Side-chain changes in a minibinder against archaeal prefoldin subunit beta

The target is the beta subunit of archaeal prefoldin, a chaperone that holds unfolded proteins. The site combines a helical surface, bearing both polar and nonpolar side chains, with neighboring beta strands and a connecting loop.

Target sequence: MLPNSLLKQPVGAIRISEEASAEEIQSLARELQILRSQIQTISSQNSEYGITVEALSNQDPERPVYRSLGNILLEVDDRQSLESELKDAQDALKEHLSRLVEREESIRKRYEEMVESYERA

Starting binder, 63 residues: MTFEEMLEHIQIGMEVVKERDGVESDDDLTVEVLFFSPDLGIVTFEVYDKDGNSAFFIFNDPQ

Predicted starting complex, target first:
């Protein structure tokens, strides 16, 4: 249990360290794959939501707009209020996307660092 | 929002347009889904009749 035994580490200790690194690399790769899929989904939803918001803002005043409220479908009489509600929802979607992108960057940097360390070891 | 719930909402919008425009058959309508998010609980779509009359629908589930 003394410092001498640390200088002569057994082969199993080396394998444990390498297996932990490989395990962590695999875990980061799985997280990146999931995260990139989520980013793609949210990015597509943001684009479609933007189309919806623009479509509402360009609606002919004579064309009716309907929205759900609980179990009831209602004709909208204040389109500016609805448009503001949709823009707020779109902003929430953009914020979610931004957080996912920041996390992907962080995980990707960790992944690249661990792969580089593993290859040099 | 499930896919089945989205289809139910689309059917509701179609029935509104059929009643308002005097349309008797779903085949005489065109539906365009603009946005569907199961996670956000939102579907947005337009229903058009053959004359180009349309209505715009937003179904948003409560959180």
């Amino acid at each position: 249990m003394l410092p001498n035994s640390l200088l002569k580490q057994p082969v199993g200790a080396i394998r444990i360290s390498e297996e932990a690194s490989a395990e962590e690399i695999q875990s980061l790769a799985r997280e990146l794959q999931i995260l990139r899929s989520q980013i793609q989904t949210i990015s597509s939803q943001n684009s479609e939501y933007g189309i919806t918001v623009e479509a509402l803002s360009n609606q002919d005043p004579e064309r009716p707009v309907y929205r759900s409220l609980g179990n009831i479908l209602l004709e909208v009489d204040d389109r500016q209020s609805l448009e503001s509600e949709l823009k707020d929802a779109q902003d929430a979607l953009k914020e979610h996307l931004s957080r996912l992108v920041e996390r992907e960057e962080s995980i990707r940097k960790r992944y690249e660092e661990m792969v580089e360390s593993y290859e040099r070891a | 929002m499930t896919f089945e719930e989205m289809l139910e909402h689309i059917q509701i919008g179609m029935e509104v347009v059929k009643e308002r425009d005097g349309v008797e058959s779903d085949d005489d309508l065109t539906v365009e889904v603009l946005f569907f998010s199961p996670d956000l609980g939102i579907v947005t779509f337009e229903v058009y009749d053959k004359d180009g009359n349309s209505a715009f629908f937003i179904f948003n589930d409560p959180q």

All structures and outcomes described here are computed predictions, and none has been checked by experiment.

1. The first variant combines V16F in the binder's first helix, F36N in strand 1 and F57A in strand 3. The starting design cannot be placed reliably on the target, so the old residues have no assignable contacts. With these changes, the complex is predicted to form less readily. The variant cannot be placed either, which leaves the loss unexplained, and we keep the start.

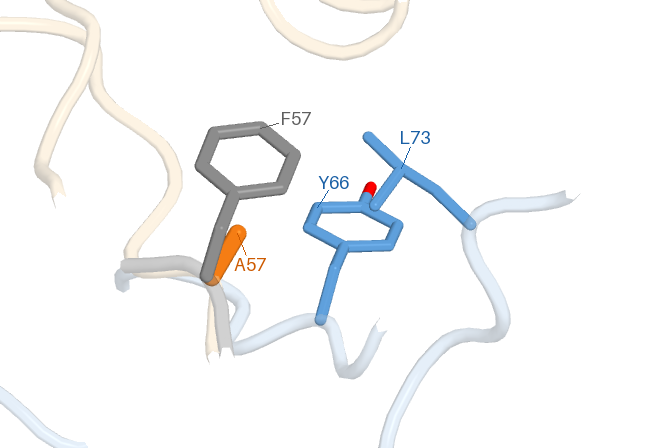
F57A near target Y66 and L73, with the old side chain gray, the new one orange and target residues blue. The close-ups each come from a single predicted structure, whose polar contacts are dashed; the description keeps to bonds found in a majority of the models.

2. L34R in strand 1 and L40D in the following loop put charges in place of two binder leucines whose partners are undefined. Computationally, this binder compares unfavorably with the start. Giving up nonpolar side chains might cost packing within the binder or against the target, but there is no trustworthy complex to consult.

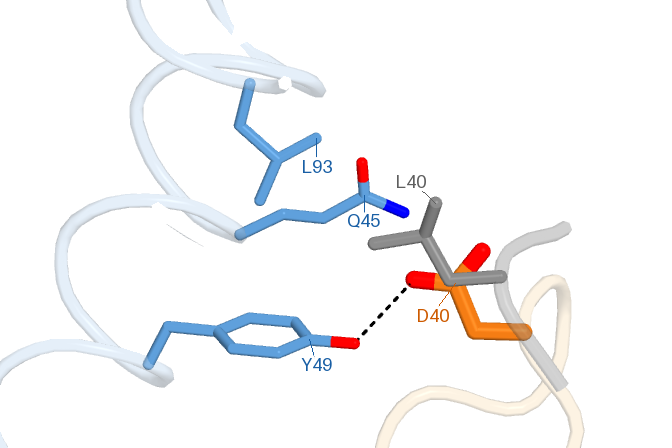
L40D with target Q45, Y49 and L93.

3. F35W enlarges an aromatic residue on strand 1, again with no contacts to go on. The binder is expected to bind about as tightly as the start. Its position on the target remains uncertain, and the change is dropped.

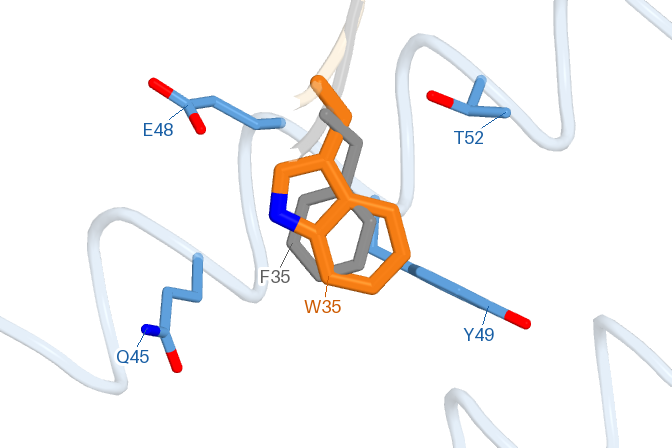
F35W beside target Q45, E48, Y49 and T52.

4. Here F35W comes with I12M in the first helix and I58T in strand 3; none of the old residues has a defined partner. Predicted affinity is lower than that of the start, still without a dependable structure. Since F35W alone is neutral, suspicion falls on the two isoleucine replacements, which cannot be told apart.

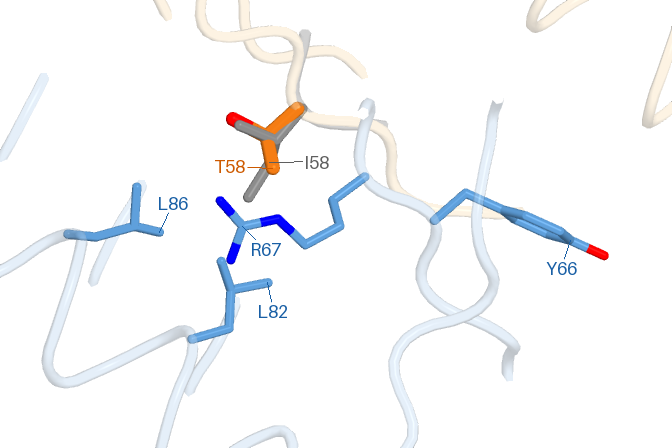
I58T with target Y66, R67, L82 and L86.

5. F56L trades a ring on strand 3, its contacts likewise unknown, for a smaller, branched side chain. Binding is expected to increase greatly, and this becomes the best design so far. The model now settles on a complex: binder L56 rests against target A55, Q59 and V65, while its backbone hydrogen bonds to those of target P64 and Y66. Leucine probably fits where phenylalanine is too bulky, letting strand 3 pair with the target's strand.

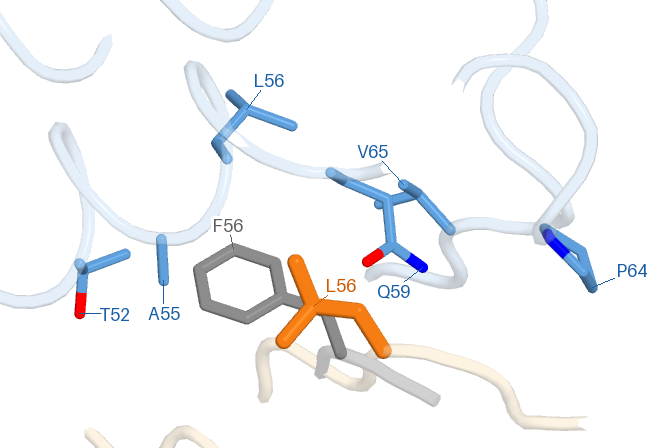
F56L among target T52, A55, L56, Q59, P64 and V65.

6. Next come S37H and F59N. On strand 1, S37 hydrogen bonds to target E48; on strand 3, F59 lies against target S68 and L73. If the binder takes both changes, the modelled complex forms less readily. H37 keeps the bond and packs against target Q45 and E48, but N59 loses L73. Among other shifts, binder I58 loses its backbone bond to target S68 and binder L40 leaves target Y49. A loosened end of strand 3 is a plausible cause, although neither change is tried alone.

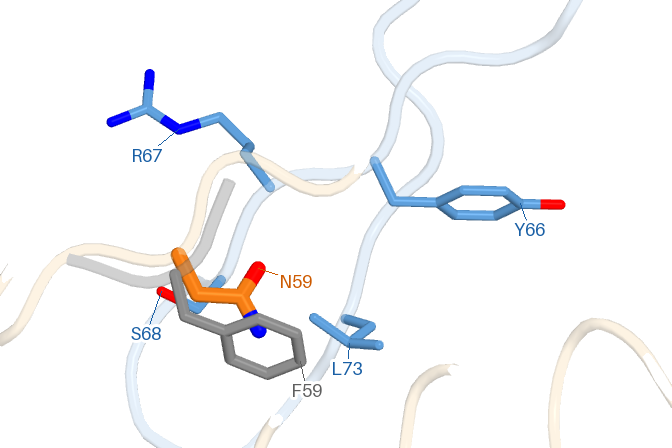
F59N with target Y66, R67, S68 and L73.

7. I42M alters a strand 2 residue that touches target T52. In the calculation, this binder compares favorably with the best design so far, and the change is kept. M42 retains T52 and also reaches target Y49, while binder L56 loses touch with target Q59. The longer, more flexible side chain seems able to span two residues a helical turn apart.

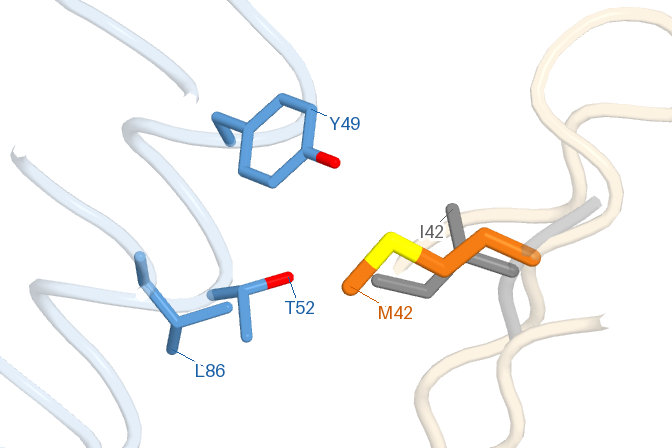
I42M beside target Y49, T52 and L86.

8. D21Y changes a first-helix residue with no lasting target contact, and N60K a strand 3 residue whose backbone bonds to target S68. With both, the binder is expected to bind more tightly, so both go forward. Y21 only grazes target P64, and K60 makes the same backbone bond, so the contacts explain little. Making this acidic binder less negative may help near target E48 and E75.

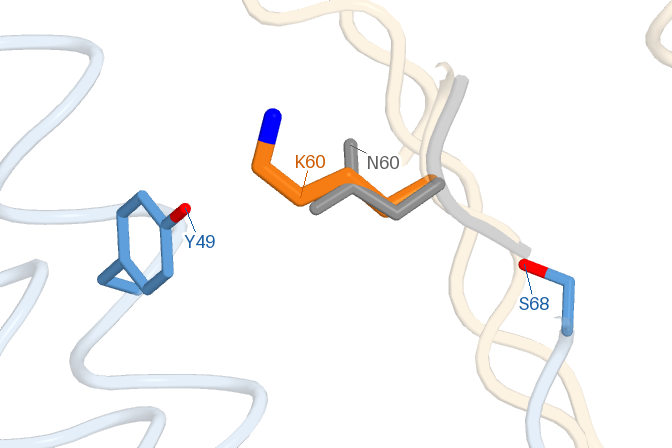
N60K with target Y49 and S68.

9. This variant pairs F35Y with L56M. Binder F35 packs against target E48 and I51, and binder L56 against target A55 and V65. Affinity appears lower in the model, and neither change is kept. Y35 loses I51. M56 preserves the strand pairing and touches target A55, L56 and Q59, but gives up V65. Either lost nonpolar contact could account for the decline.

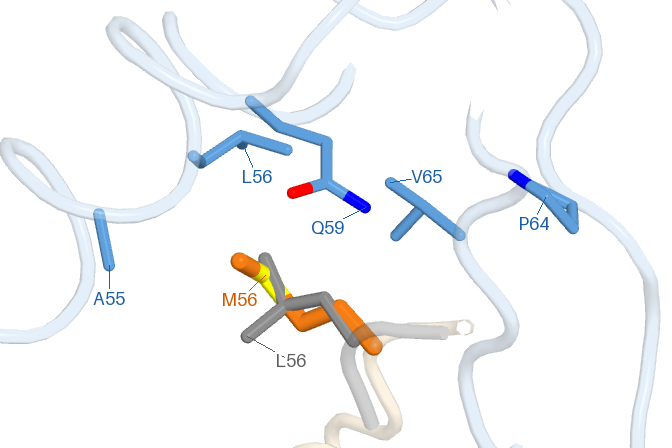
L56M among target A55, L56, Q59, P64 and V65.

10. F35S, D39T and A55S arrive together. Binder F35 covers target E48 and I51, loop residue D39 brushes target Q45, and A55 on strand 3 meets target P64 and Y66. Binding is expected to increase, and all three are carried forward. S35 keeps both neighbors and adds a hydrogen bond to target T52; T39 rests on target T41 and bonds to Q45; S55 retains only Y66. Nearby, binder T44 takes over packing against T52 from M42, and S37 exchanges its bond to E48 for simple contact. Small hydroxyl side chains may suit this partly polar helix, though the credit cannot be divided.

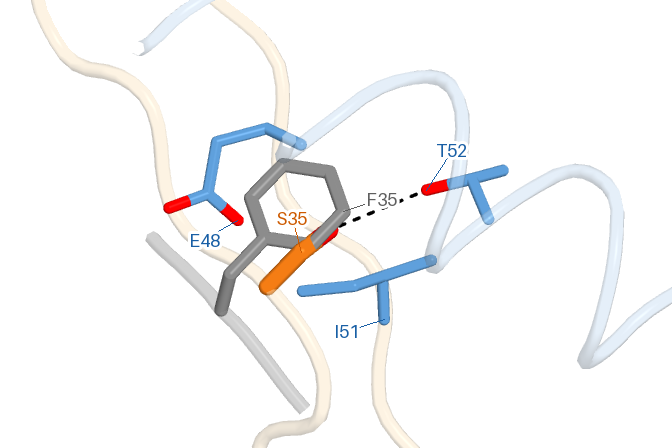
F35S beside target E48, I51 and T52.

11. The changes are S37R, F57K and I58V. Binder S37 touches target E48, F57 lies across target Y66 and L73, and I58 meets target T52 while pairing with the backbone of Y66 and S68. With all three, the complex is predicted to form far less readily. No reliable arrangement survives. Putting a charge on the Y66 and L73 patch could be costly, but so could the bulky arginine or the shorter valine.

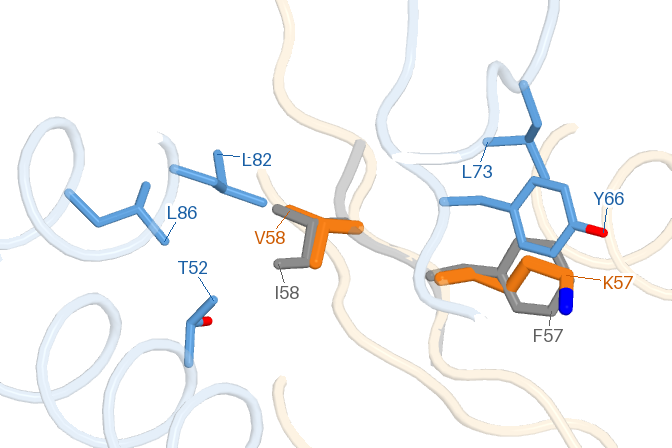
I58V and F57K with target T52, Y66, L73, L82 and L86.

12. T39S removes a methyl group from the loop residue that touches target T41 and bonds to Q45. Computed binding is comparable to that of the best design so far, so threonine stays. S39 keeps the hydrogen bond but loses T41, and binder G52 loses its backbone bond to target R63. The methyl's packing apparently contributes little.

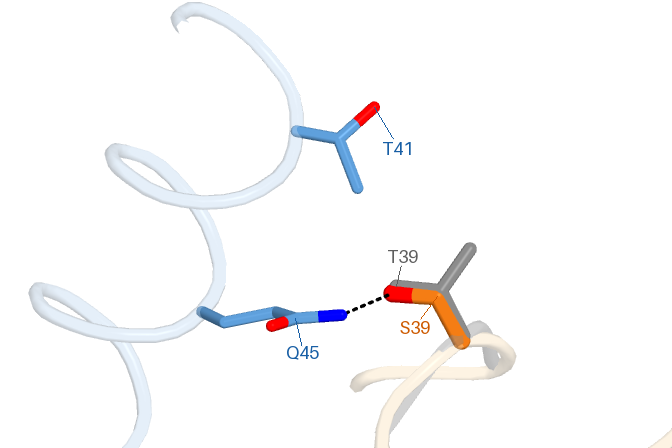
T39S with target T41 and Q45.

13. L56N puts an amide of similar size in place of the binder leucine lying among target A55, L56, Q59 and V65. The binder is expected to bind less tightly, and leucine stays. N56 keeps the strand pairing and hydrogen bonds to Q59, and binder E46 gains a salt bridge to target R63, yet contact with target A55 and L56 disappears. The new polar interactions probably cannot repay the lost hydrophobic packing and the cost of taking an amide out of water.

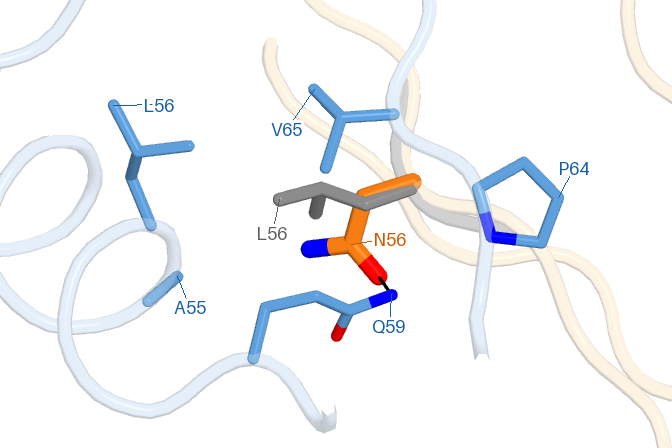
L56N among target A55, L56, Q59, P64 and V65.

14. V16W and R20Y, in the first helix, accompany L56T. Binder V16 touches target Y66; R20 lies against target P64, hydrogen bonds to Y66 and forms a salt bridge with E75; L56 sits as before. Predicted affinity is much lower, and the binder can no longer be placed with confidence. Tryptophan may crowd Y66, tyrosine cannot supply the salt bridge, and threonine may underfill the leucine's space; any of these could contribute.

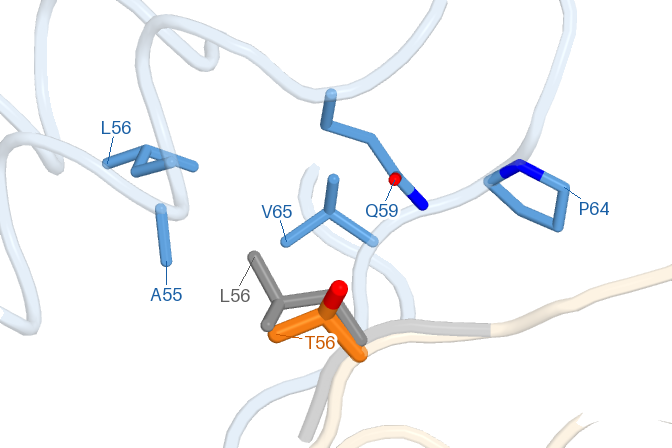
L56T among target A55, L56, Q59, P64 and V65.

15. F36W enlarges a strand 1 residue that only skims target E48. Binding is expected to stay about level, and the change is not adopted. W36 makes the same marginal contact, while binder G52 loses its bond to target R63. This side chain probably points largely away from the target.

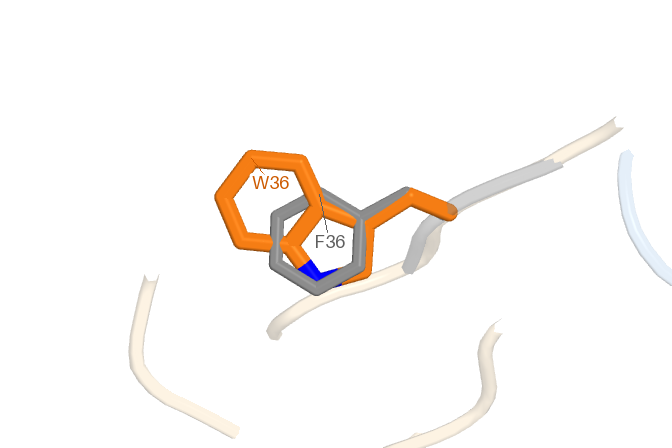
F36W, with no target residue close enough to be drawn.

16. S55T adds a methyl group to a strand 3 residue resting on target Y66. If the binder takes this change, the modelled complex forms about as readily, so serine remains. T55 adds contact with target P64, and binder S54 shifts its hydrogen bonding from target R63 to Q59. These small gains and losses seem to cancel.

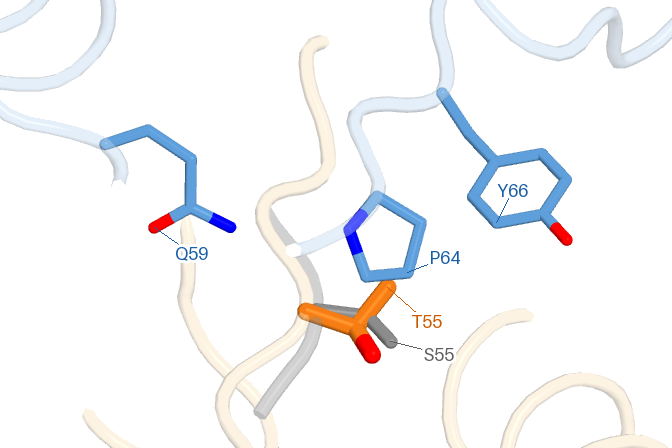
S55T with target Q59, P64 and Y66.

17. Y21S replaces the helix residue that grazes target P64, and S54P a strand 3 residue that touches and bonds to target R63. Computationally, this binder is on a par with the best design so far, which stands. S21 has no persistent partner, and the backbone of P54 bonds to target Q59 and R63. Binder N53 and S55 pick up R63 as G52 releases it, and S55 leaves target Y66. Contacts around this target loop look interchangeable, and the ring at binder position 21 seems dispensable.

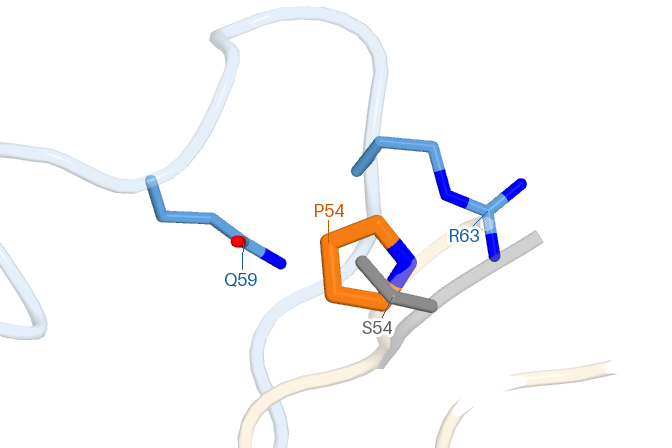
S54P beside target Q59 and R63.

The best design overall is variant 10, which carries D21Y, F35S, D39T, I42M, A55S, F56L and N60K and is predicted to bind far better than the start.

Final sequence: MTFEEMLEHIQIGMEVVKERYGVESDDDLTVEVLSFSPTLGMVTFEVYDKDGNSSLFIFKDPQ

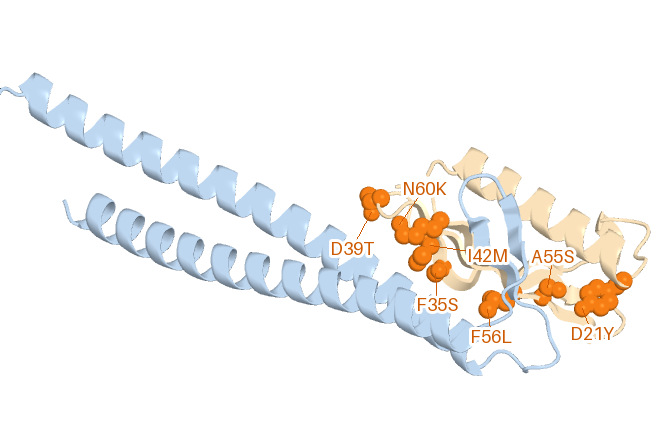
The whole final complex, with the target pale blue, the binder pale orange and side chains that differ from the start as orange spheres.

The predictions favor a binder whose third strand pairs with the target, using the backbone of binder positions 56, 58 and 60 to reach target P64, Y66 and S68. The clearest preference is for leucine at binder position 56, a medium-sized, nonpolar side chain that outperforms both phenylalanine and asparagine. Binder F57 and F59 cover target Y66 and L73, I58 meets target T52, and V16 and R20 flank Y66, with the arginine also reaching target E75. Every variant that alters these five fares worse, although always alongside other changes.

Along the target helix, the models favor a long nonpolar methionine at binder position 42 and, less certainly, small hydroxyl groups at 35 and 39 that bond to target T52 and Q45. Binder positions 21, 36, 54 and 55 tolerate some variation. The changes to avoid, on these predictions, are polar or charged replacements at positions 56 to 59, a bulky ring at 56, and trading that position's nonpolar packing for an extra hydrogen bond.